The target is the DNA transformation protein TfoX from Verrucomicrobiota, or possibly one domain of it. The binder is an antibody Fv with a heavy chain (HC) and a light chain (LC).

Target sequence: MPKPNEFVSHLLDLLRPLGDVRARAMFGGWGFYHAEKMFALVAFETFFVKADEASRTEFESLGLEPFTYEASGGKRAVMAYFTVPSDALESSPMLCDWARKGIEAAARAADGKRKAKPATRKPRHSRI

Starting design: VH: EVQLVESGGGLVQPGGSLRLSCAASGFTFSNREMHWVRQAPGKGLEWVASILTYNGKTYYADSVKGRFTISADTSKNTAYLQMNSLRAEDTAVYYCARTGGYGALAYWGQGTLVTVSS VL: DIQMTQSPSSLSASVGDRVTITCRASQSIESYLAWYQQKPGKAPKLLIYSATSLRSGVPSRFSGSRSGTDFTLTISSLQPEDFATYYCQQGLLFPLTFGQGTKVEIK

Folding the sequences together gives this model.
Amino acid sequence: MPKPNEFVSHLLDLLRPLGDVRARAMFGGWGFYHAEKMFALVAFETFFVKADEASRTEFESLGLEPFTYEASGGKRAVMAYFTVPSDALESSPMLCDWARKGIEAAARAADGKRKAKPATRKPRHSRI
Amino acid sequence: EVQLVESGGGLVQPGGSLRLSCAASGFTFSNREMHWVRQAPGKGLEWVASILTYNGKTYYADSVKGRFTISADTSKNTAYLQMNSLRAEDTAVYYCARTGGYGALAYWGQGTLVTVSS
Amino acid sequence: DIQMTQSPSSLSASVGDRVTITCRASQSIESYLAWYQQKPGKAPKLLIYSATSLRSGVPSRFSGSRSGTDFTLTISSLQPEDFATYYCQQGLLFPLTFGQGTKVEIK
């Protein structure tokens, strides 16, 4: 995997007010962590924030796009990570606001695991 | 603001060639799926070709495979459709489109007309 | 290849009518179904993505639903600007495939 580029470094600088934000190299990109929970990722020079059923409508109503990739056999796969408005990529307050939605979604997912049985369903969207 | 602008359409004889261009702006071009969709006069929509700009893979409709080549130049934010061995049934308006998620084509250009006629 | 069978091919309706257009996939496409509106001389416009999700800026009288491989576009109260041709499209697998279209005409 490549070393952190200017884009990842730029995002980390904008996200500094949140505290405890780390980026870790992963398949094809970077995972962004807060409190040891992944709340965002970079793939293909694009920043995506974790969403769940509680937050997904906020992203979709603005026409923001989910992380999509090609799985085996040419099948589209979608993960529950969405782009942010492009002007947020130039504004620390705005980027932090969007990142908090991801942090909250990651916290809700962790909370559900402590209370819940093993995952038994895949939604139609790549919400897992 | 996302914009897609096609160009390069025109009148060509059967067996001829044309190259269509789709100039893109308002988004990061290197991490998208770009598509060509055509519509013959009075007919429905037909997918023609796609390129995944993030890994360079290409896909073609059977009706054009071996004759058409889709490509992209990320330095120019432009997708291309090279059309060779053109036939009368290739006569159509050719649209450039970009996926907005879930394989849906969220952004379309205005189209460029290709007429293949003697 | 995944075939999309759209019906009806045309319909006549009046302003204010409830209009329903259906589309069936030849195999599972999950929720990777889009609906487009096209007016003469213009590019298609995306209305619905992911089977049920309304694109930003599209009027709320448009809605989509899914039952297995059967998909429906509904216009709850037809407006004058809604007279157009409508297409469904699956986006799960290449080749991407469209239904043959439904022309909605004024009665």

The site consists mostly of strands and loops. It presents acidic E60, E65 and E70, basic K75 and R76, and nonpolar F44, P66 and V78. Binder residues always carry HC or LC and are numbered sequentially along each chain; all others belong to the target. Every structure and outcome here is a computed prediction, untested by experiment. Each design is compared with the reference, the best design so far.

## Design 1: HC S30R and HC L52H

HC S30, in CDR-H1, has no lasting contact with the target, while HC L52, in CDR-H2, rests against E70. HC S30R with HC L52H versus the reference: the predicted advantage goes to the reference. The variant cannot be placed reliably on the target, and either change could be responsible.

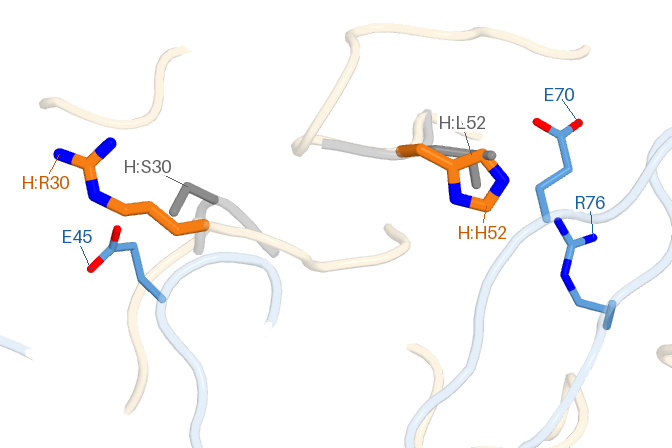
HC S30R and HC L52H overlaid on the reference pose near E45, E70 and R76, with old side chains gray, new ones orange and target residues blue. Here and below, any dashes link polar atoms that lie close in one sampled model; the description keeps to bonds found in a majority of the models.

## Design 2: HC Y59R

HC Y59, in CDR-H2, hydrogen bonds to E70. Engineered into the reference, HC Y59R loosens predicted binding. No dependable structure emerges. Arginine could in principle pair with glutamate, so the tyrosine's shape may matter more here than added charge.

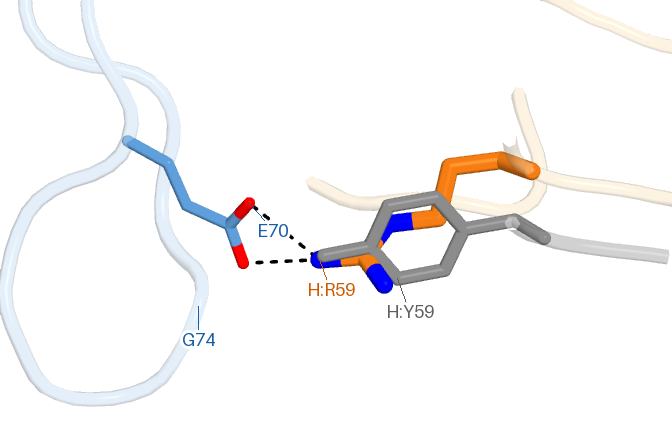
HC Y59R beside target E70 and G74.

## Design 3: HC T99N and HC G101F

In CDR-H3, HC T99 grazes E65, and HC G101 brushes P66 and T68. Under HC T99N and HC G101F, computed affinity goes down. The new contacts are uncertain. A ring in place of glycine might crowd the target or restrict the loop, but neither change is tested alone.

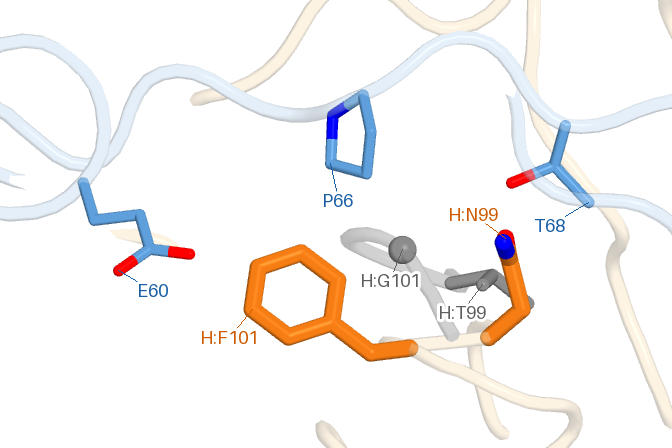
HC T99N and HC G101F with target E60, P66 and T68.

## Design 4: HC Y102F

HC Y102, also in CDR-H3, lies against P66 and V78. According to the prediction, the HC Y102F variant binds worse than the reference. Its placement is unresolved. Only a hydroxyl is removed, so the old packing contacts do not explain the loss.

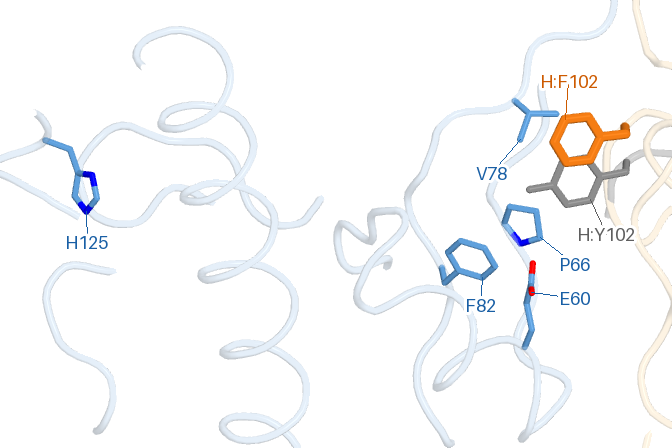
HC Y102F among target E60, P66, V78 and F82.

## Design 5: HC N31D and LC S53N

HC N31 leans on F44 and hydrogen bonds to its backbone and to T46; LC S53 just reaches E60. Introduced into the binder, HC N31D and LC S53N compromise predicted affinity. No trustworthy pose results. Aspartate's side chain cannot donate a hydrogen bond as asparagine's does, a plausible cost, though the LC change may contribute.

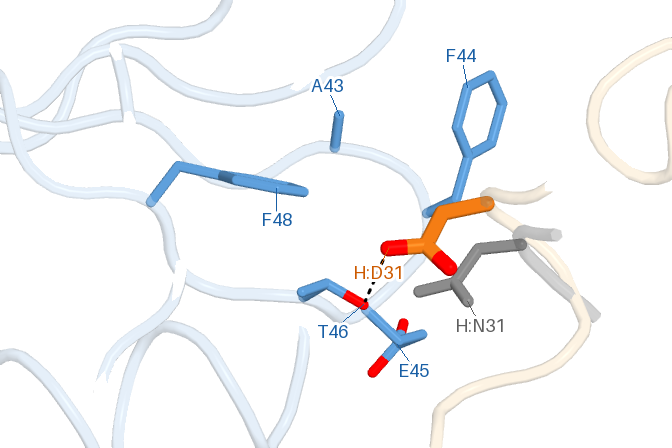
HC N31D near target F44, E45 and T46.

## Design 6: HC L52N and LC S31K

HC L52 sits against E70, and LC S31 has no regular partner. Should HC L52N and LC S31K be made, recognition of the target is expected to deteriorate. The binding geometry is unclear. Both designs replacing this leucine with a polar residue lose ground, suggesting that its nonpolar packing helps, although each includes a second change.

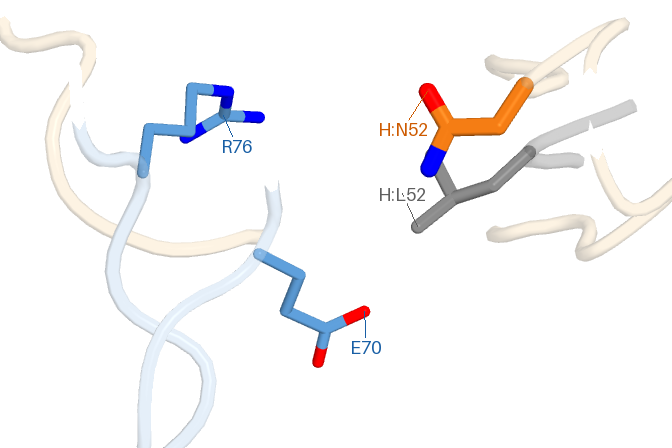
HC L52N with target E70 and R76.

## Design 7: HC S30R

HC S30, which lacks a stable target contact, now changes alone. HC S30R versus the reference: the predicted advantage goes to the variant, which becomes the reference.

The arginine packs against F44 and forms a salt bridge with E45. Nearby, HC Y54 gains contact with Y69, while HC N31 loses its hydrogen bond to T46. A long, positive side chain probably reaches partners that serine cannot. In hindsight, HC L52H is the likely liability in design 1.

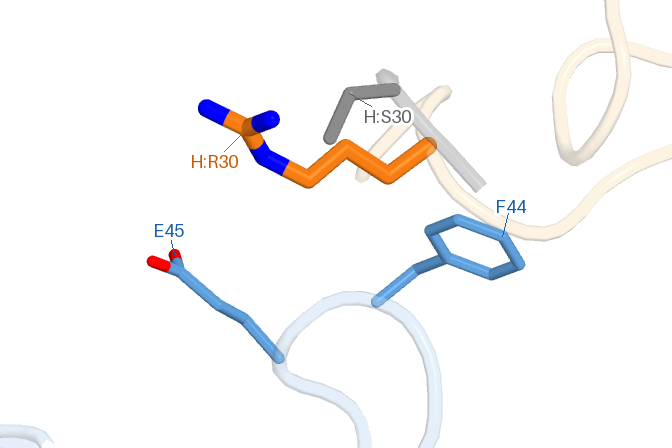
HC S30R beside target F44 and E45.

## Design 8: HC Y54V and HC Y102Q

HC Y54 nestles against F44 and Y69 and hydrogen bonds to the E70 backbone; HC Y102 touches V78. Engineered into the reference, HC Y54V and HC Y102Q greatly loosen modelled binding. The new contacts cannot be assigned. Removing two aromatic rings probably strips packing from two parts of the site, with each one's share unknown.

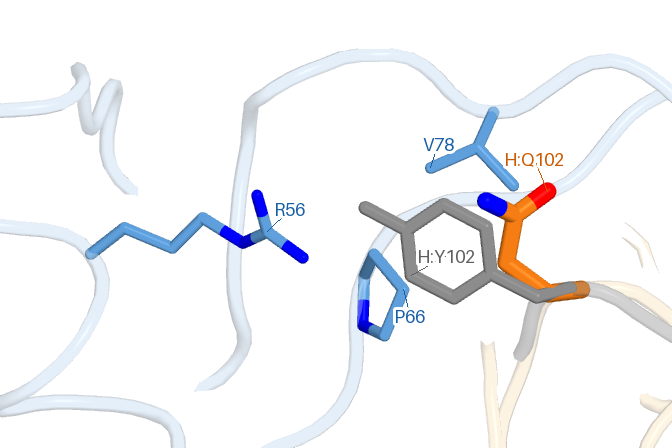
HC Y102Q overlaid on the reference pose near target R56, P66 and V78.

## Design 9: HC Y54F and LC S56T

HC Y54 contacts F44, Y69 and the E70 backbone, while LC S56 hydrogen bonds to the S61 backbone. Under HC Y54F and LC S56T, predicted affinity falls steeply. No convincing complex is found. Threonine keeps a hydroxyl whereas phenylalanine loses one, so the bond to E70 is the main suspect, though it is not isolated.

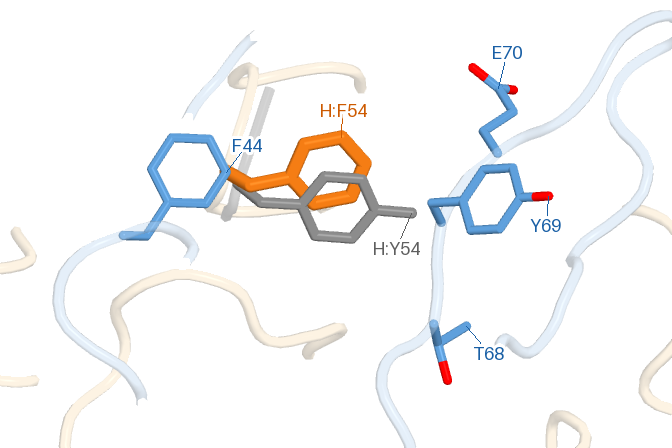
HC Y54F overlaid on the reference pose with target F44, T68, Y69 and E70.

## Design 10: HC Y54A and HC N55T

HC Y54 has the same three partners, and its neighbor HC N55 only skims E70. According to the prediction, the variant with HC Y54A and HC N55T binds far worse than the reference. Its orientation is uncertain. All three designs lacking HC Y54 suffer heavily, which suggests an anchoring role despite the accompanying changes.

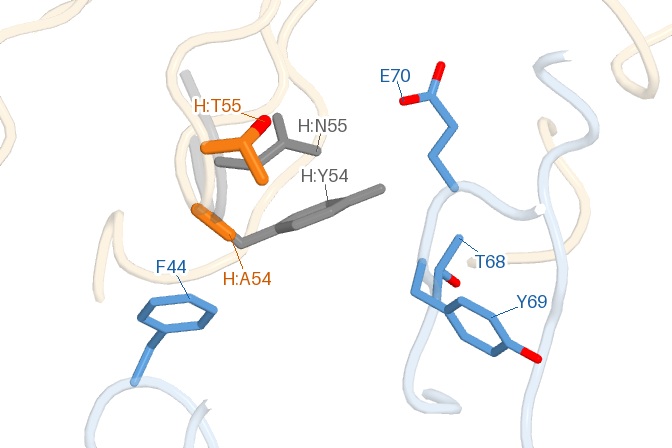
HC Y54A and HC N55T overlaid on the reference pose near target F44, Y69 and E70.

## Design 11: LC Y32F and LC G91W

LC Y32, in CDR-L1, lies against R76 and hydrogen bonds to its backbone. LC G91, in CDR-L3, makes a backbone hydrogen bond to R76. Introduced together, LC Y32F and LC G91W improve computed affinity, and both are carried forward.

The phenylalanine gives up the hydrogen bond but contacts R76 and A77. The tryptophan keeps the backbone bond and adds packing against V78. Elsewhere, HC G101 gains hydrogen bonds to T68 and HC N31 regains T46, while the LC E30 salt bridge to K75 and the LC S56 bond to S61 disappear. Extra nonpolar contact or a better seated CDR-H3 may explain the pair's gain.

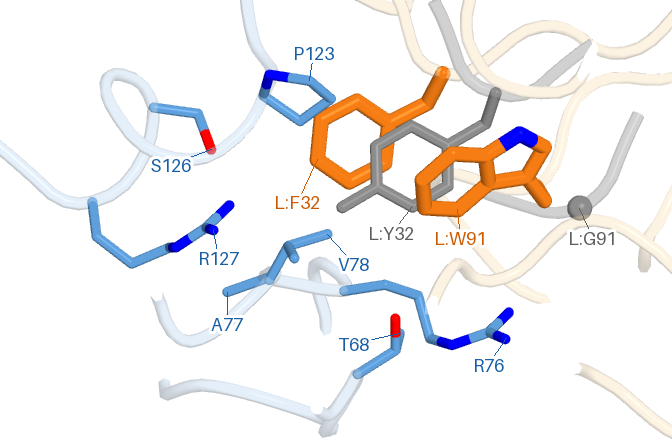
LC Y32F and LC G91W around target T68, R76, A77 and V78.

## Design 12: HC G100M and LC L96D

HC G100 makes only glancing contact with E65, as LC L96 does with R76. Should HC G100M and LC L96D be made, recognition is predicted to improve. This design becomes the reference.

The methionine lies along E65, and the aspartate forms a salt bridge with R76. HC Y59 and LC F94 also engage G74, although hydrogen bonds from HC N31 to T46 and HC G103 to T68 are lost. Added packing and a second acid at R76, alongside HC E33, are both plausible causes.

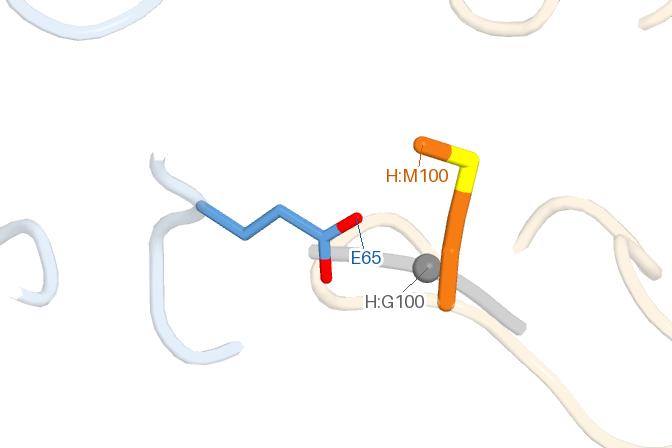
HC G100M beside target E65.

## Design 13: LC S31N and LC W91G

LC S31 has no persistent contact. LC W91 touches R76 and V78 and makes a backbone hydrogen bond to R76. LC S31N with LC W91G versus the reference: roughly a tie in predicted binding, so the reference stays.

The asparagine finds no partner, and the glycine loses the packing but retains the backbone bond. Several HC contacts with E65 and T68 rearrange. The tryptophan therefore seems dispensable in this background, a reason not to credit it alone for design 11.

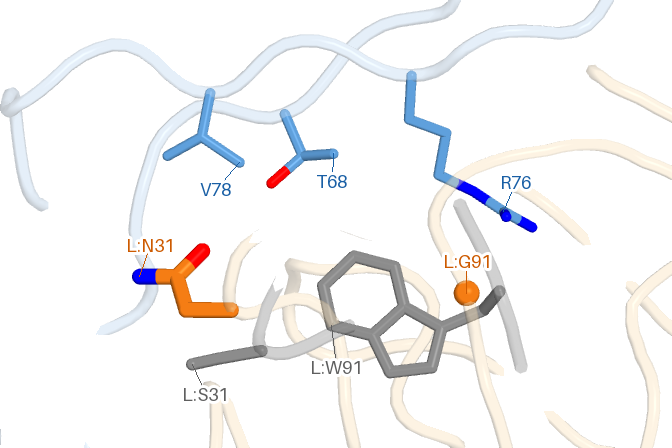
LC W91G and LC S31N with target T68, R76 and V78.

## Design 14: HC H35V and LC F32W

HC H35 lightly touches R76, while LC F32 rests on R76 and V78. Engineered into the reference, HC H35V and LC F32W sharply loosen predicted binding, and neither is kept.

The valine makes no stable contact, and the tryptophan retains only V78. HC R98 gains a salt bridge to E65, but HC M100 loses its packing there and HC G101 loses hydrogen bonds to E65 and T68. The larger ring, the missing histidine, or both may unseat CDR-H3.

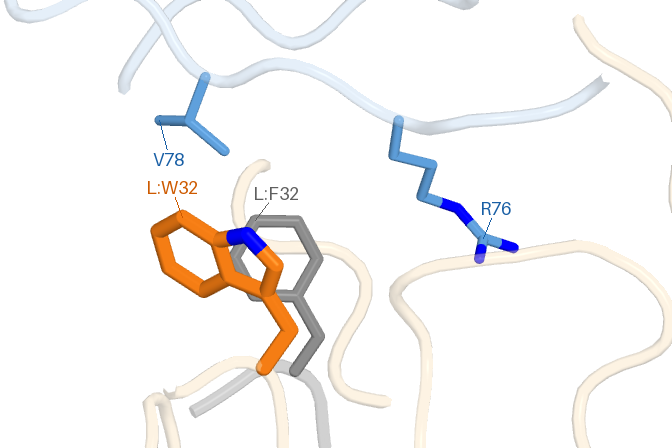
LC F32W beside target R76 and V78.

## The resulting binder and its interface

Design 12 is the best overall, with predicted binding far better than the start and a confidently modelled interface. It carries HC S30R, HC G100M, LC Y32F, LC G91W and LC L96D.

Final design: VH: EVQLVESGGGLVQPGGSLRLSCAASGFTFRNREMHWVRQAPGKGLEWVASILTYNGKTYYADSVKGRFTISADTSKNTAYLQMNSLRAEDTAVYYCARTMGYGALAYWGQGTLVTVSS VL: DIQMTQSPSSLSASVGDRVTITCRASQSIESFLAWYQQKPGKAPKLLIYSATSLRSGVPSRFSGSRSGTDFTLTISSLQPEDFATYYCQQWLLFPDTFGQGTKVEIK

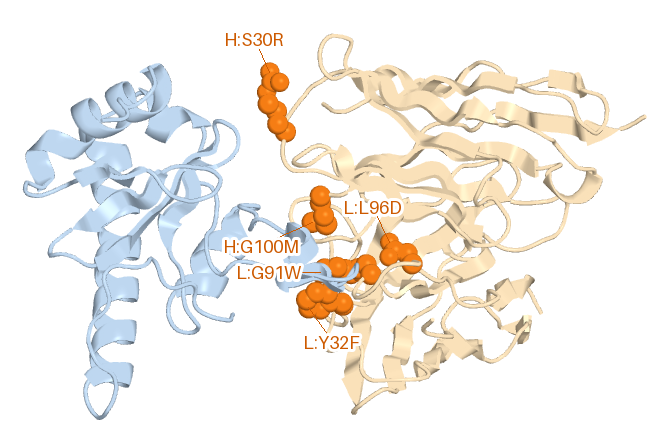
The final complex, with the target pale blue, the binder pale orange and side chains that differ from the start as orange spheres.

The predictions favor surrounding R76 with acids at HC E33 and LC D96 and aromatic rings at LC F32 and LC F94, while the CDR-L3 backbone hydrogen bonds to G74 and R76. LC position 91 appears to accept glycine or tryptophan. Around E70, they favor nonpolar HC L52, positive HC K57 and the hydrogen-bonding tyrosines HC Y54 and HC Y59.

In CDR-H3, the preferred design sets HC M100 against E65 and the backbone of HC G101 against T68. HC Y102 covers P66 and V78 and now hydrogen bonds to E60, a possible reason to keep its hydroxyl. HC N31 and HC Y54 cover F44. HC R30 is favored when introduced, although its contacts are not evident in the final interface.

The predictions argue against replacing HC Y59 or HC Y102. With less certainty, because the changes come in pairs, they also disfavor replacing HC Y54, making HC L52 polar, making HC N31 acidic, enlarging HC G101, or combining LC F32W with HC H35V.